# Minibinder variants against ribonuclease P protein component 1

The target is ribonuclease P protein component 1, a subunit of the enzyme that trims precursor tRNA. The binding site combines exposed strands, a neighboring helix and several loops. All structures and binding outcomes here come from computed predictions of the interface, not from measurement.

Target sequence: MITPHNILRHELIGLKVEIVEAKNKAMIGIKGKVVDETRNTLVIEKEDGREVVIPKDIAVFLFQLKGCKVKVDGRLLIGRPEERLKKKIKILYPY

Starting 69-residue minibinder: MPDFYERNPAAFNVFLNFLVQFPVREVRAFRRGRPSPEQLRFVGPYAREIRAALRYYLGPSEEDEEEEQ

The binder's helix 1 lies across target Lys23, Asn24, Met27 and Pro55. Helix 2 meets target Asp36 and Glu51 to Val53, while helix 4 reaches target Thr41, Pro55 and Asp57. Each step mutates the incumbent, the best design so far, and is compared with it. Residues belong to the binder unless marked as the target's.

## Step 1: Val20Leu + Val24Ala

Val20Leu + Val24Ala is predicted to boost binding, and both mutations are carried forward. The longer Leu20 keeps its contact with target Met27 and adds target Ala26. Ala24 gives up packing against target Val52 and Val53 but forms a backbone-to-backbone hydrogen bond with target Glu51. A smaller side chain may let helix 2 approach the strand, although either mutation could account for the gain.

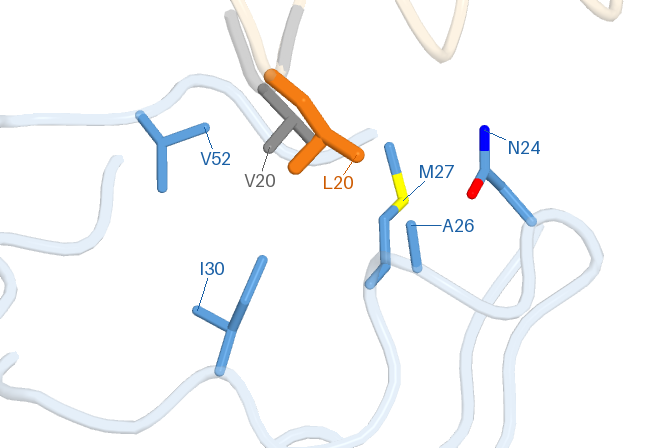
Val20Leu near target Ala26 and Met27, with the old side chain gray, the new one orange and target residues blue. Each close-up shows one of several predicted models, with close polar atoms joined by dashes; the description keeps to bonds found in a majority of the models.

## Step 2: Asn13Gln + Tyr57Trp

The Asn13Gln + Tyr57Trp variant is expected to be a weaker binder. Gln13 gains hydrogen bonds to target Lys23 and Asn24, and Trp57 spreads onto target Asn40 and Asp57. However, the backbone hydrogen bond between position 57 and target Thr38 disappears, and Tyr56 leaves target Asn40. The bulky indole may shift helix 4.

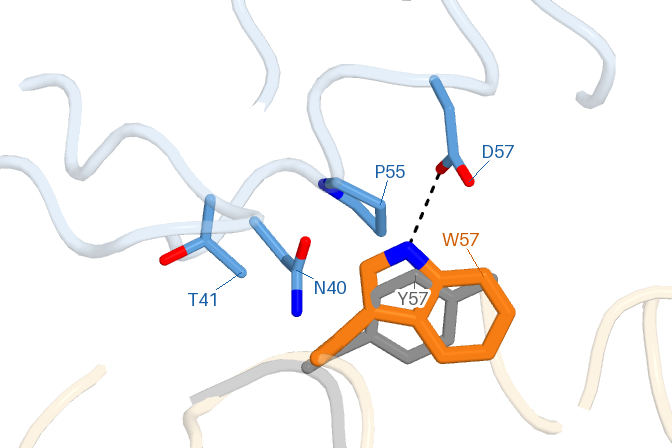
Tyr57Trp among target Asn40, Thr41, Pro55 and Asp57.

## Step 3: Ala24Ser + Leu58Phe

Ala24Ser + Leu58Phe is predicted to diminish binding sharply. Phe58 gains packing against target Val53, but Ser24 loses the backbone bond to target Glu51, and Tyr57 loses its bond to target Thr38. The extra hydrophobic contact seems a poor exchange for these hydrogen bonds.

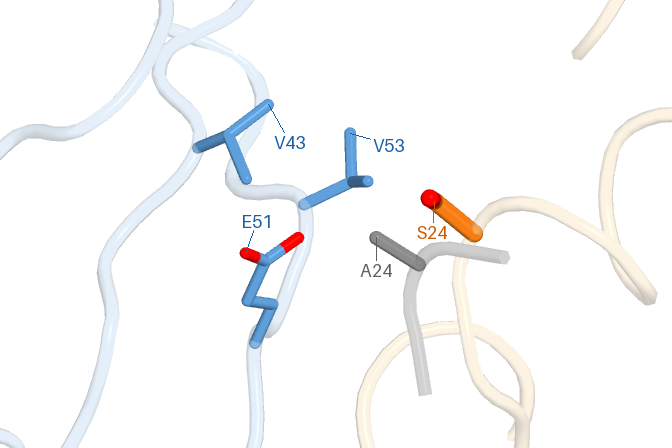
Ala24Ser beside target Val43, Glu51 and Val53.

## Step 4: Phe15Tyr + Tyr57Trp

With Phe15Tyr + Tyr57Trp, the design is expected to be a much weaker binder. In the incumbent, Phe15 grazes target Pro55 and Tyr57 rests against it. Enlarging both rings might crowd that area, but the variant cannot be placed reliably, so contacts cannot confirm this.

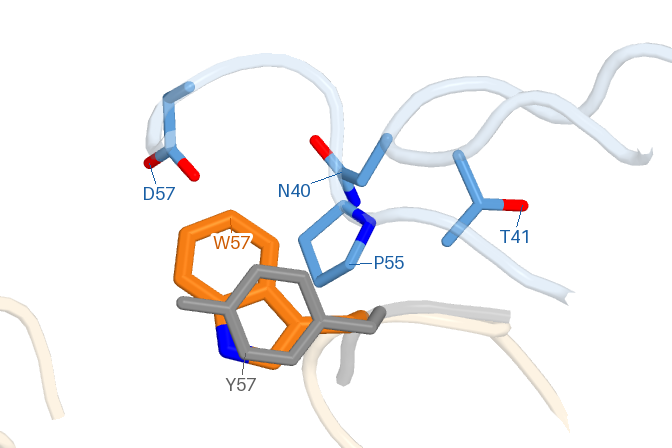
Tyr57Trp with target Asn40, Thr41, Pro55 and Asp57.

## Step 5: Asp3Glu + Pro23Asp

Asp3Glu + Pro23Asp leaves predicted binding essentially unchanged, and the incumbent stays. Position 3 makes no lasting target contact in either form. Asp23, like the proline, only brushes target Arg50 and Glu51, and its new charge forms no salt bridge.

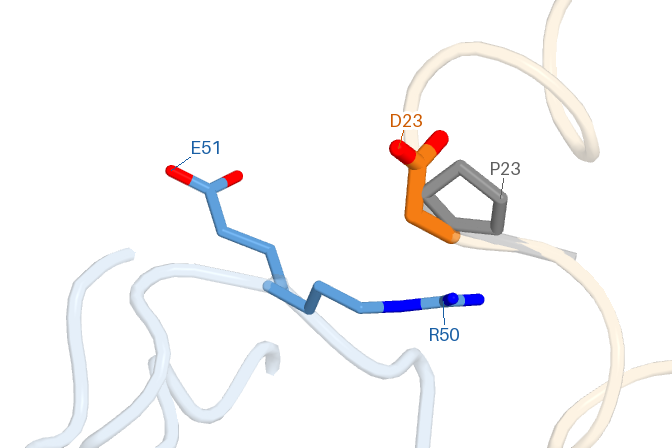
Pro23Asp near target Arg50 and Glu51.

## Step 6: Leu19Ile + Tyr57Arg

Leu19Ile + Tyr57Arg is predicted to diminish binding greatly, leaving no dependable bound arrangement. Both original residues lie against target Pro55, with Leu19 also covering target Val53. Branching near the backbone at 19 or a charge at 57 may suit this largely nonpolar patch poorly.

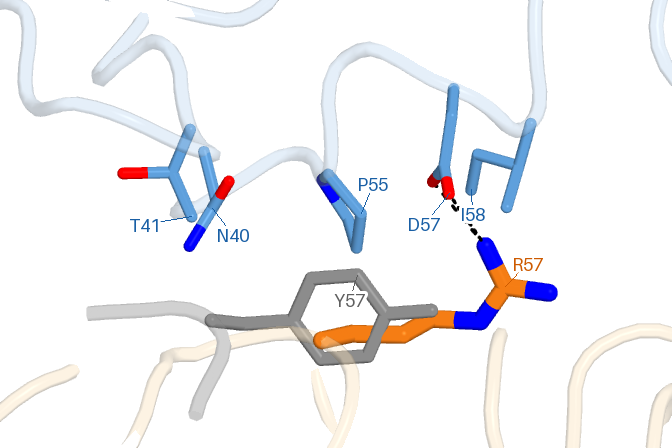
Tyr57Arg with target Thr41, Pro55 and Asp57.

## Step 7: Ala24Val + Leu58Phe

A weaker binder is expected from Ala24Val + Leu58Phe. Valine recovers its packing against target Val52 and Val53 but forfeits the backbone bond to target Glu51. That bond appears only with alanine, suggesting that its small methyl group fits best. Phe58, again against target Val53, may share the blame here and in step 3.

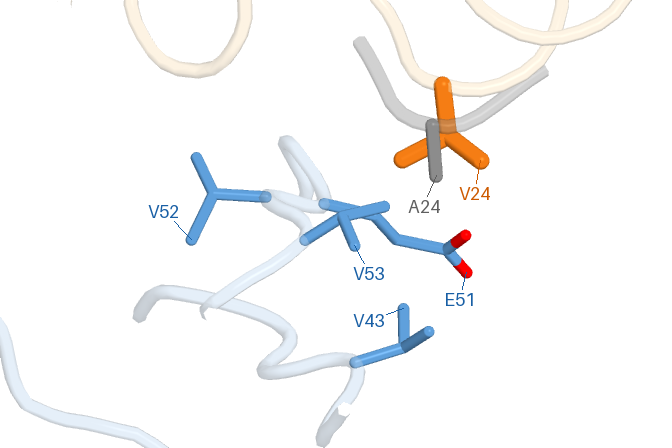
Ala24Val beside target Glu51, Val52 and Val53.

## Step 8: Tyr57Phe + Leu58Val

Tyr57Phe + Leu58Val is predicted to diminish binding. Phe57 stays against target Pro55 but loses target Thr38 and Thr41, while Val58 remains marginal. Leu19 also slips off target Val53, so the cost may extend beyond helix 4.

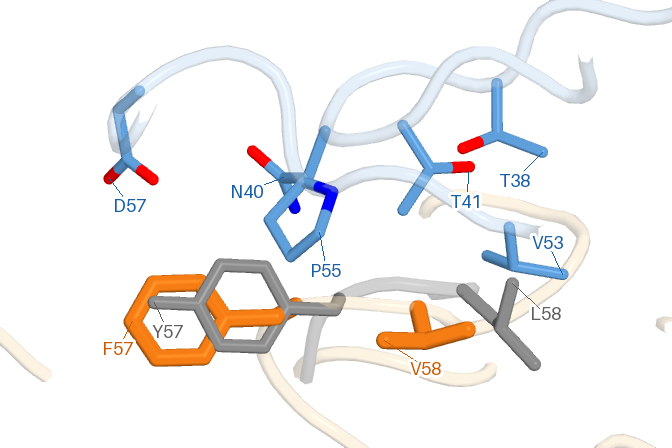
Tyr57Phe + Leu58Val near target Thr38, Thr41, Val53 and Pro55.

## Step 9: Tyr5Glu + Ile50Val

The Tyr5Glu + Ile50Val variant is expected to be a stronger binder and becomes the incumbent. Tyr5 has no persistent target partner, whereas Glu5 lies along target Lys23 and forms a salt bridge with it. Position 50 stays off the interface, making the charge pair the likelier cause, though it is not tested alone.

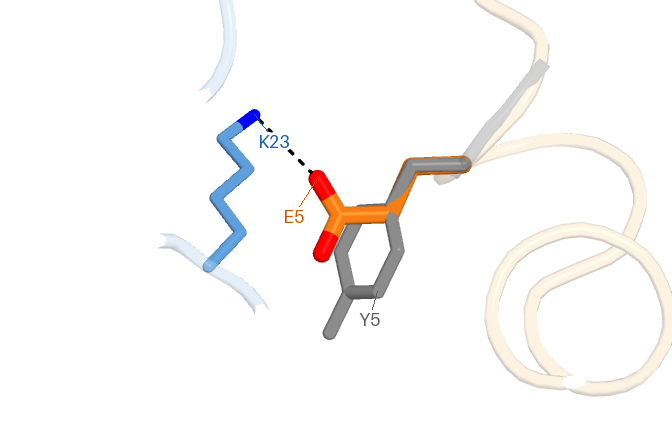
Tyr5Glu beside target Lys23.

## Step 10: Met1Gly + Tyr57Ile

Met1Gly + Tyr57Ile is predicted to boost binding, and both mutations are kept. Ile57 retains only the packing against target Thr41, shedding tyrosine's other contacts, including hydrogen bonds to target Thr38 and Asp57. Position 1 has no stable target contact before or after. A compact aliphatic side chain may sit more easily at 57, but the contacts do not explain the gain.

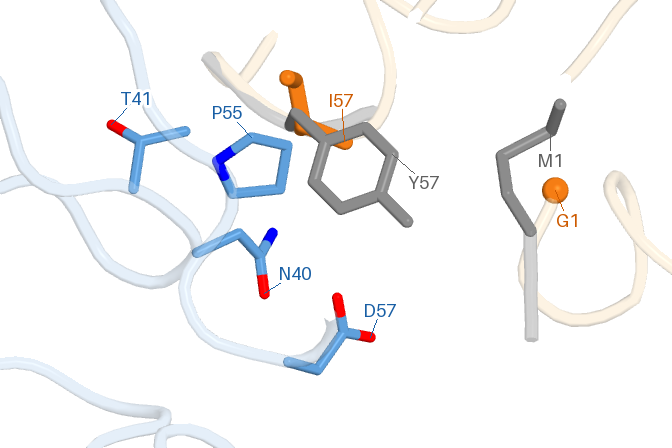
Met1Gly + Tyr57Ile, shown with target Asn40, Thr41, Pro55 and Asp57.

## Step 11: Glu5Val + Leu19Val

Glu5Val + Leu19Val is expected to give a far weaker binder, whose position on the target is uncertain. Val5 cannot form the salt bridge with target Lys23, and Val19 has less reach toward target Val53 and Pro55. Either loss could contribute.

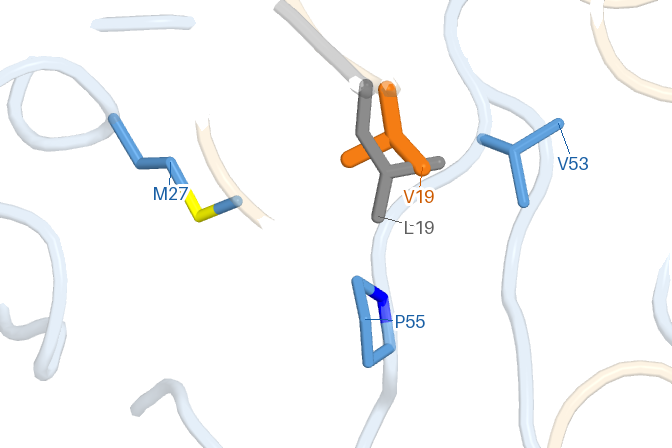
Leu19Val with target Met27, Val53 and Pro55.

## Step 12: Phe15Ile + Leu19Val

Predicted binding falls steeply with Phe15Ile + Leu19Val. Val19 merely skims target Val53 and Pro55, where leucine packs, and Ile15 loses phenylalanine's light touch on that proline. Together with steps 6 and 11, this suggests that leucine's length and shape matter at 19, although it is never mutated alone.

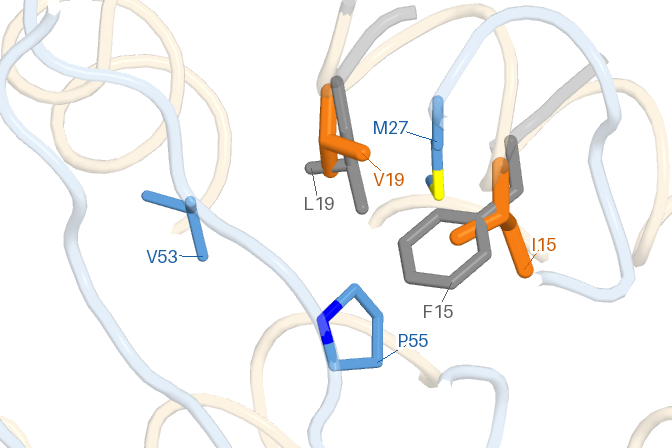
Phe15Ile + Leu19Val near target Met27, Val53 and Pro55.

## Step 13: Glu5Gln + Phe12Arg

Glu5Gln + Phe12Arg is predicted to diminish binding. Neutral Gln5 loses the salt bridge to target Lys23, Arg12 lacks phenylalanine's packing against that lysine, and Leu16 disengages from it too. The lysine appears to prefer an acid at its tip and nonpolar groups along its stem.

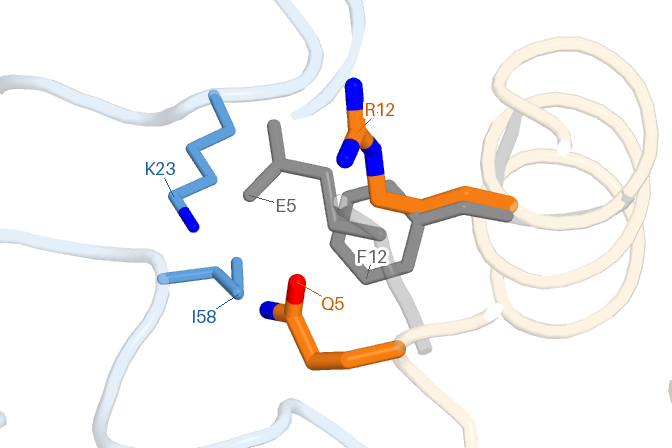
Glu5Gln + Phe12Arg near target Lys23 and Ile58.

## Step 14: Leu20Met + Pro23Arg

The design carrying Leu20Met + Pro23Arg is expected to be a weaker binder. Met20 keeps target Met27 but trades target Ala26 for target Ile30. Arg23 presses against target Arg50, where repulsion between the positive charges may outweigh the added contact.

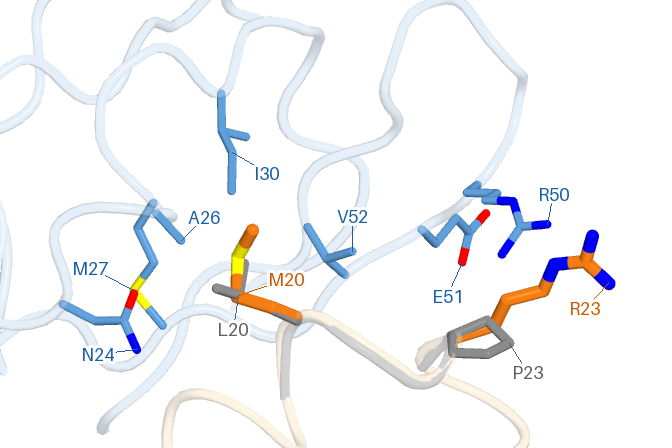
Leu20Met + Pro23Arg with target Ala26, Met27, Ile30 and Arg50.

## Step 15: Asn13Gln + Arg28Phe

Asn13Gln + Arg28Phe makes little difference to predicted binding and is not kept. Phe28 replaces the salt bridge to target Asp36 with packing against target Val53, which Val27 now also contacts. Gln13 again hydrogen-bonds to target Asn24 and the backbone of target Lys23. These gains may offset the lost charge pair.

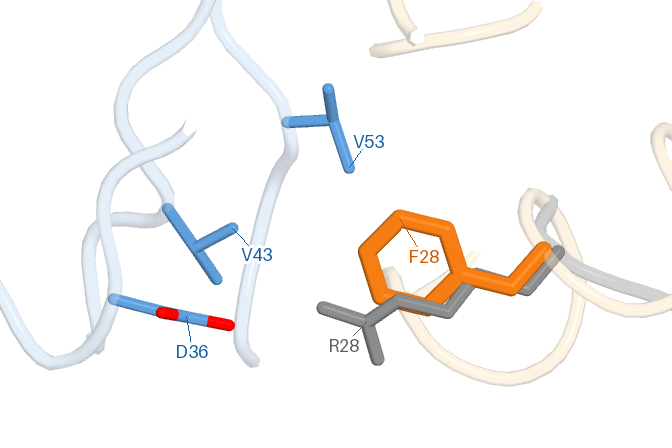
Arg28Phe among target Asp36, Val43 and Val53.

## Step 16: Glu5Asp + Leu20Trp

Glu5Asp + Leu20Trp is predicted to diminish binding severely. Asp5 preserves the salt bridge with target Lys23 but not the packing. Trp20 moves from target Met27 to target Ile30, and Arg28 loses its bridge to target Asp36. The large ring may prop the binder out of position.

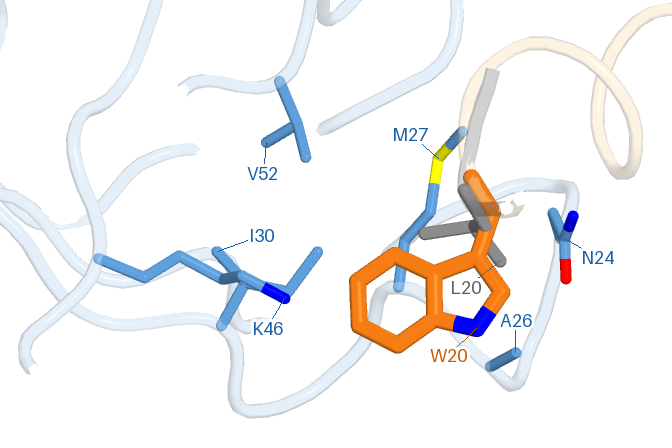
Leu20Trp near target Ala26, Met27 and Ile30.

## The final design

The best design is the incumbent from step 10, carrying Met1Gly + Tyr5Glu + Val20Leu + Val24Ala + Ile50Val + Tyr57Ile. It is expected to be a much stronger binder than the start, and its interface is modelled with confidence.

Final sequence: GPDFEERNPAAFNVFLNFLLQFPAREVRAFRRGRPSPEQLRFVGPYAREVRAALRYILGPSEEDEEEEQ

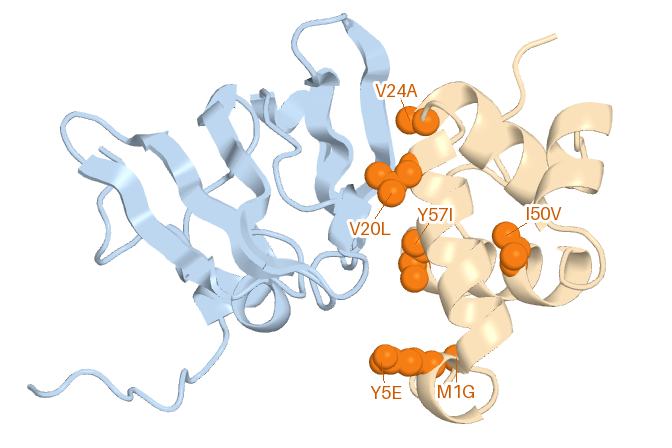
The final complex, with the target pale blue, the binder pale orange and side chains that differ from the start as orange spheres.

## What this target wants from a binder

The predictions favor a hydrophobic face on helix 1: Phe12 and Leu16 against target Lys23, Leu19 on target Val53 and Pro55, and Leu20 on target Ala26 and Met27. Around it, they favor glutamate at 5 to pair with target Lys23, alanine at 24 for the backbone bond to target Glu51, and isoleucine at 57 against target Thr41. Hydrogen bonds from Asn17 to target Asn24 and from Gln21 to target Arg50 persist but are untested. The salt bridge from Arg28 to target Asp36 appears replaceable when other contacts compensate.

Because the mutations come in pairs, individual preferences remain inferences. The predictions disfavor valine or isoleucine at 19, residues bulkier than leucine at 20, serine or valine at 24, tryptophan or arginine at 57, phenylalanine at 58, and positive charges facing target Lys23 or Arg50. Side-chain fit appears to matter more than simply adding contacts.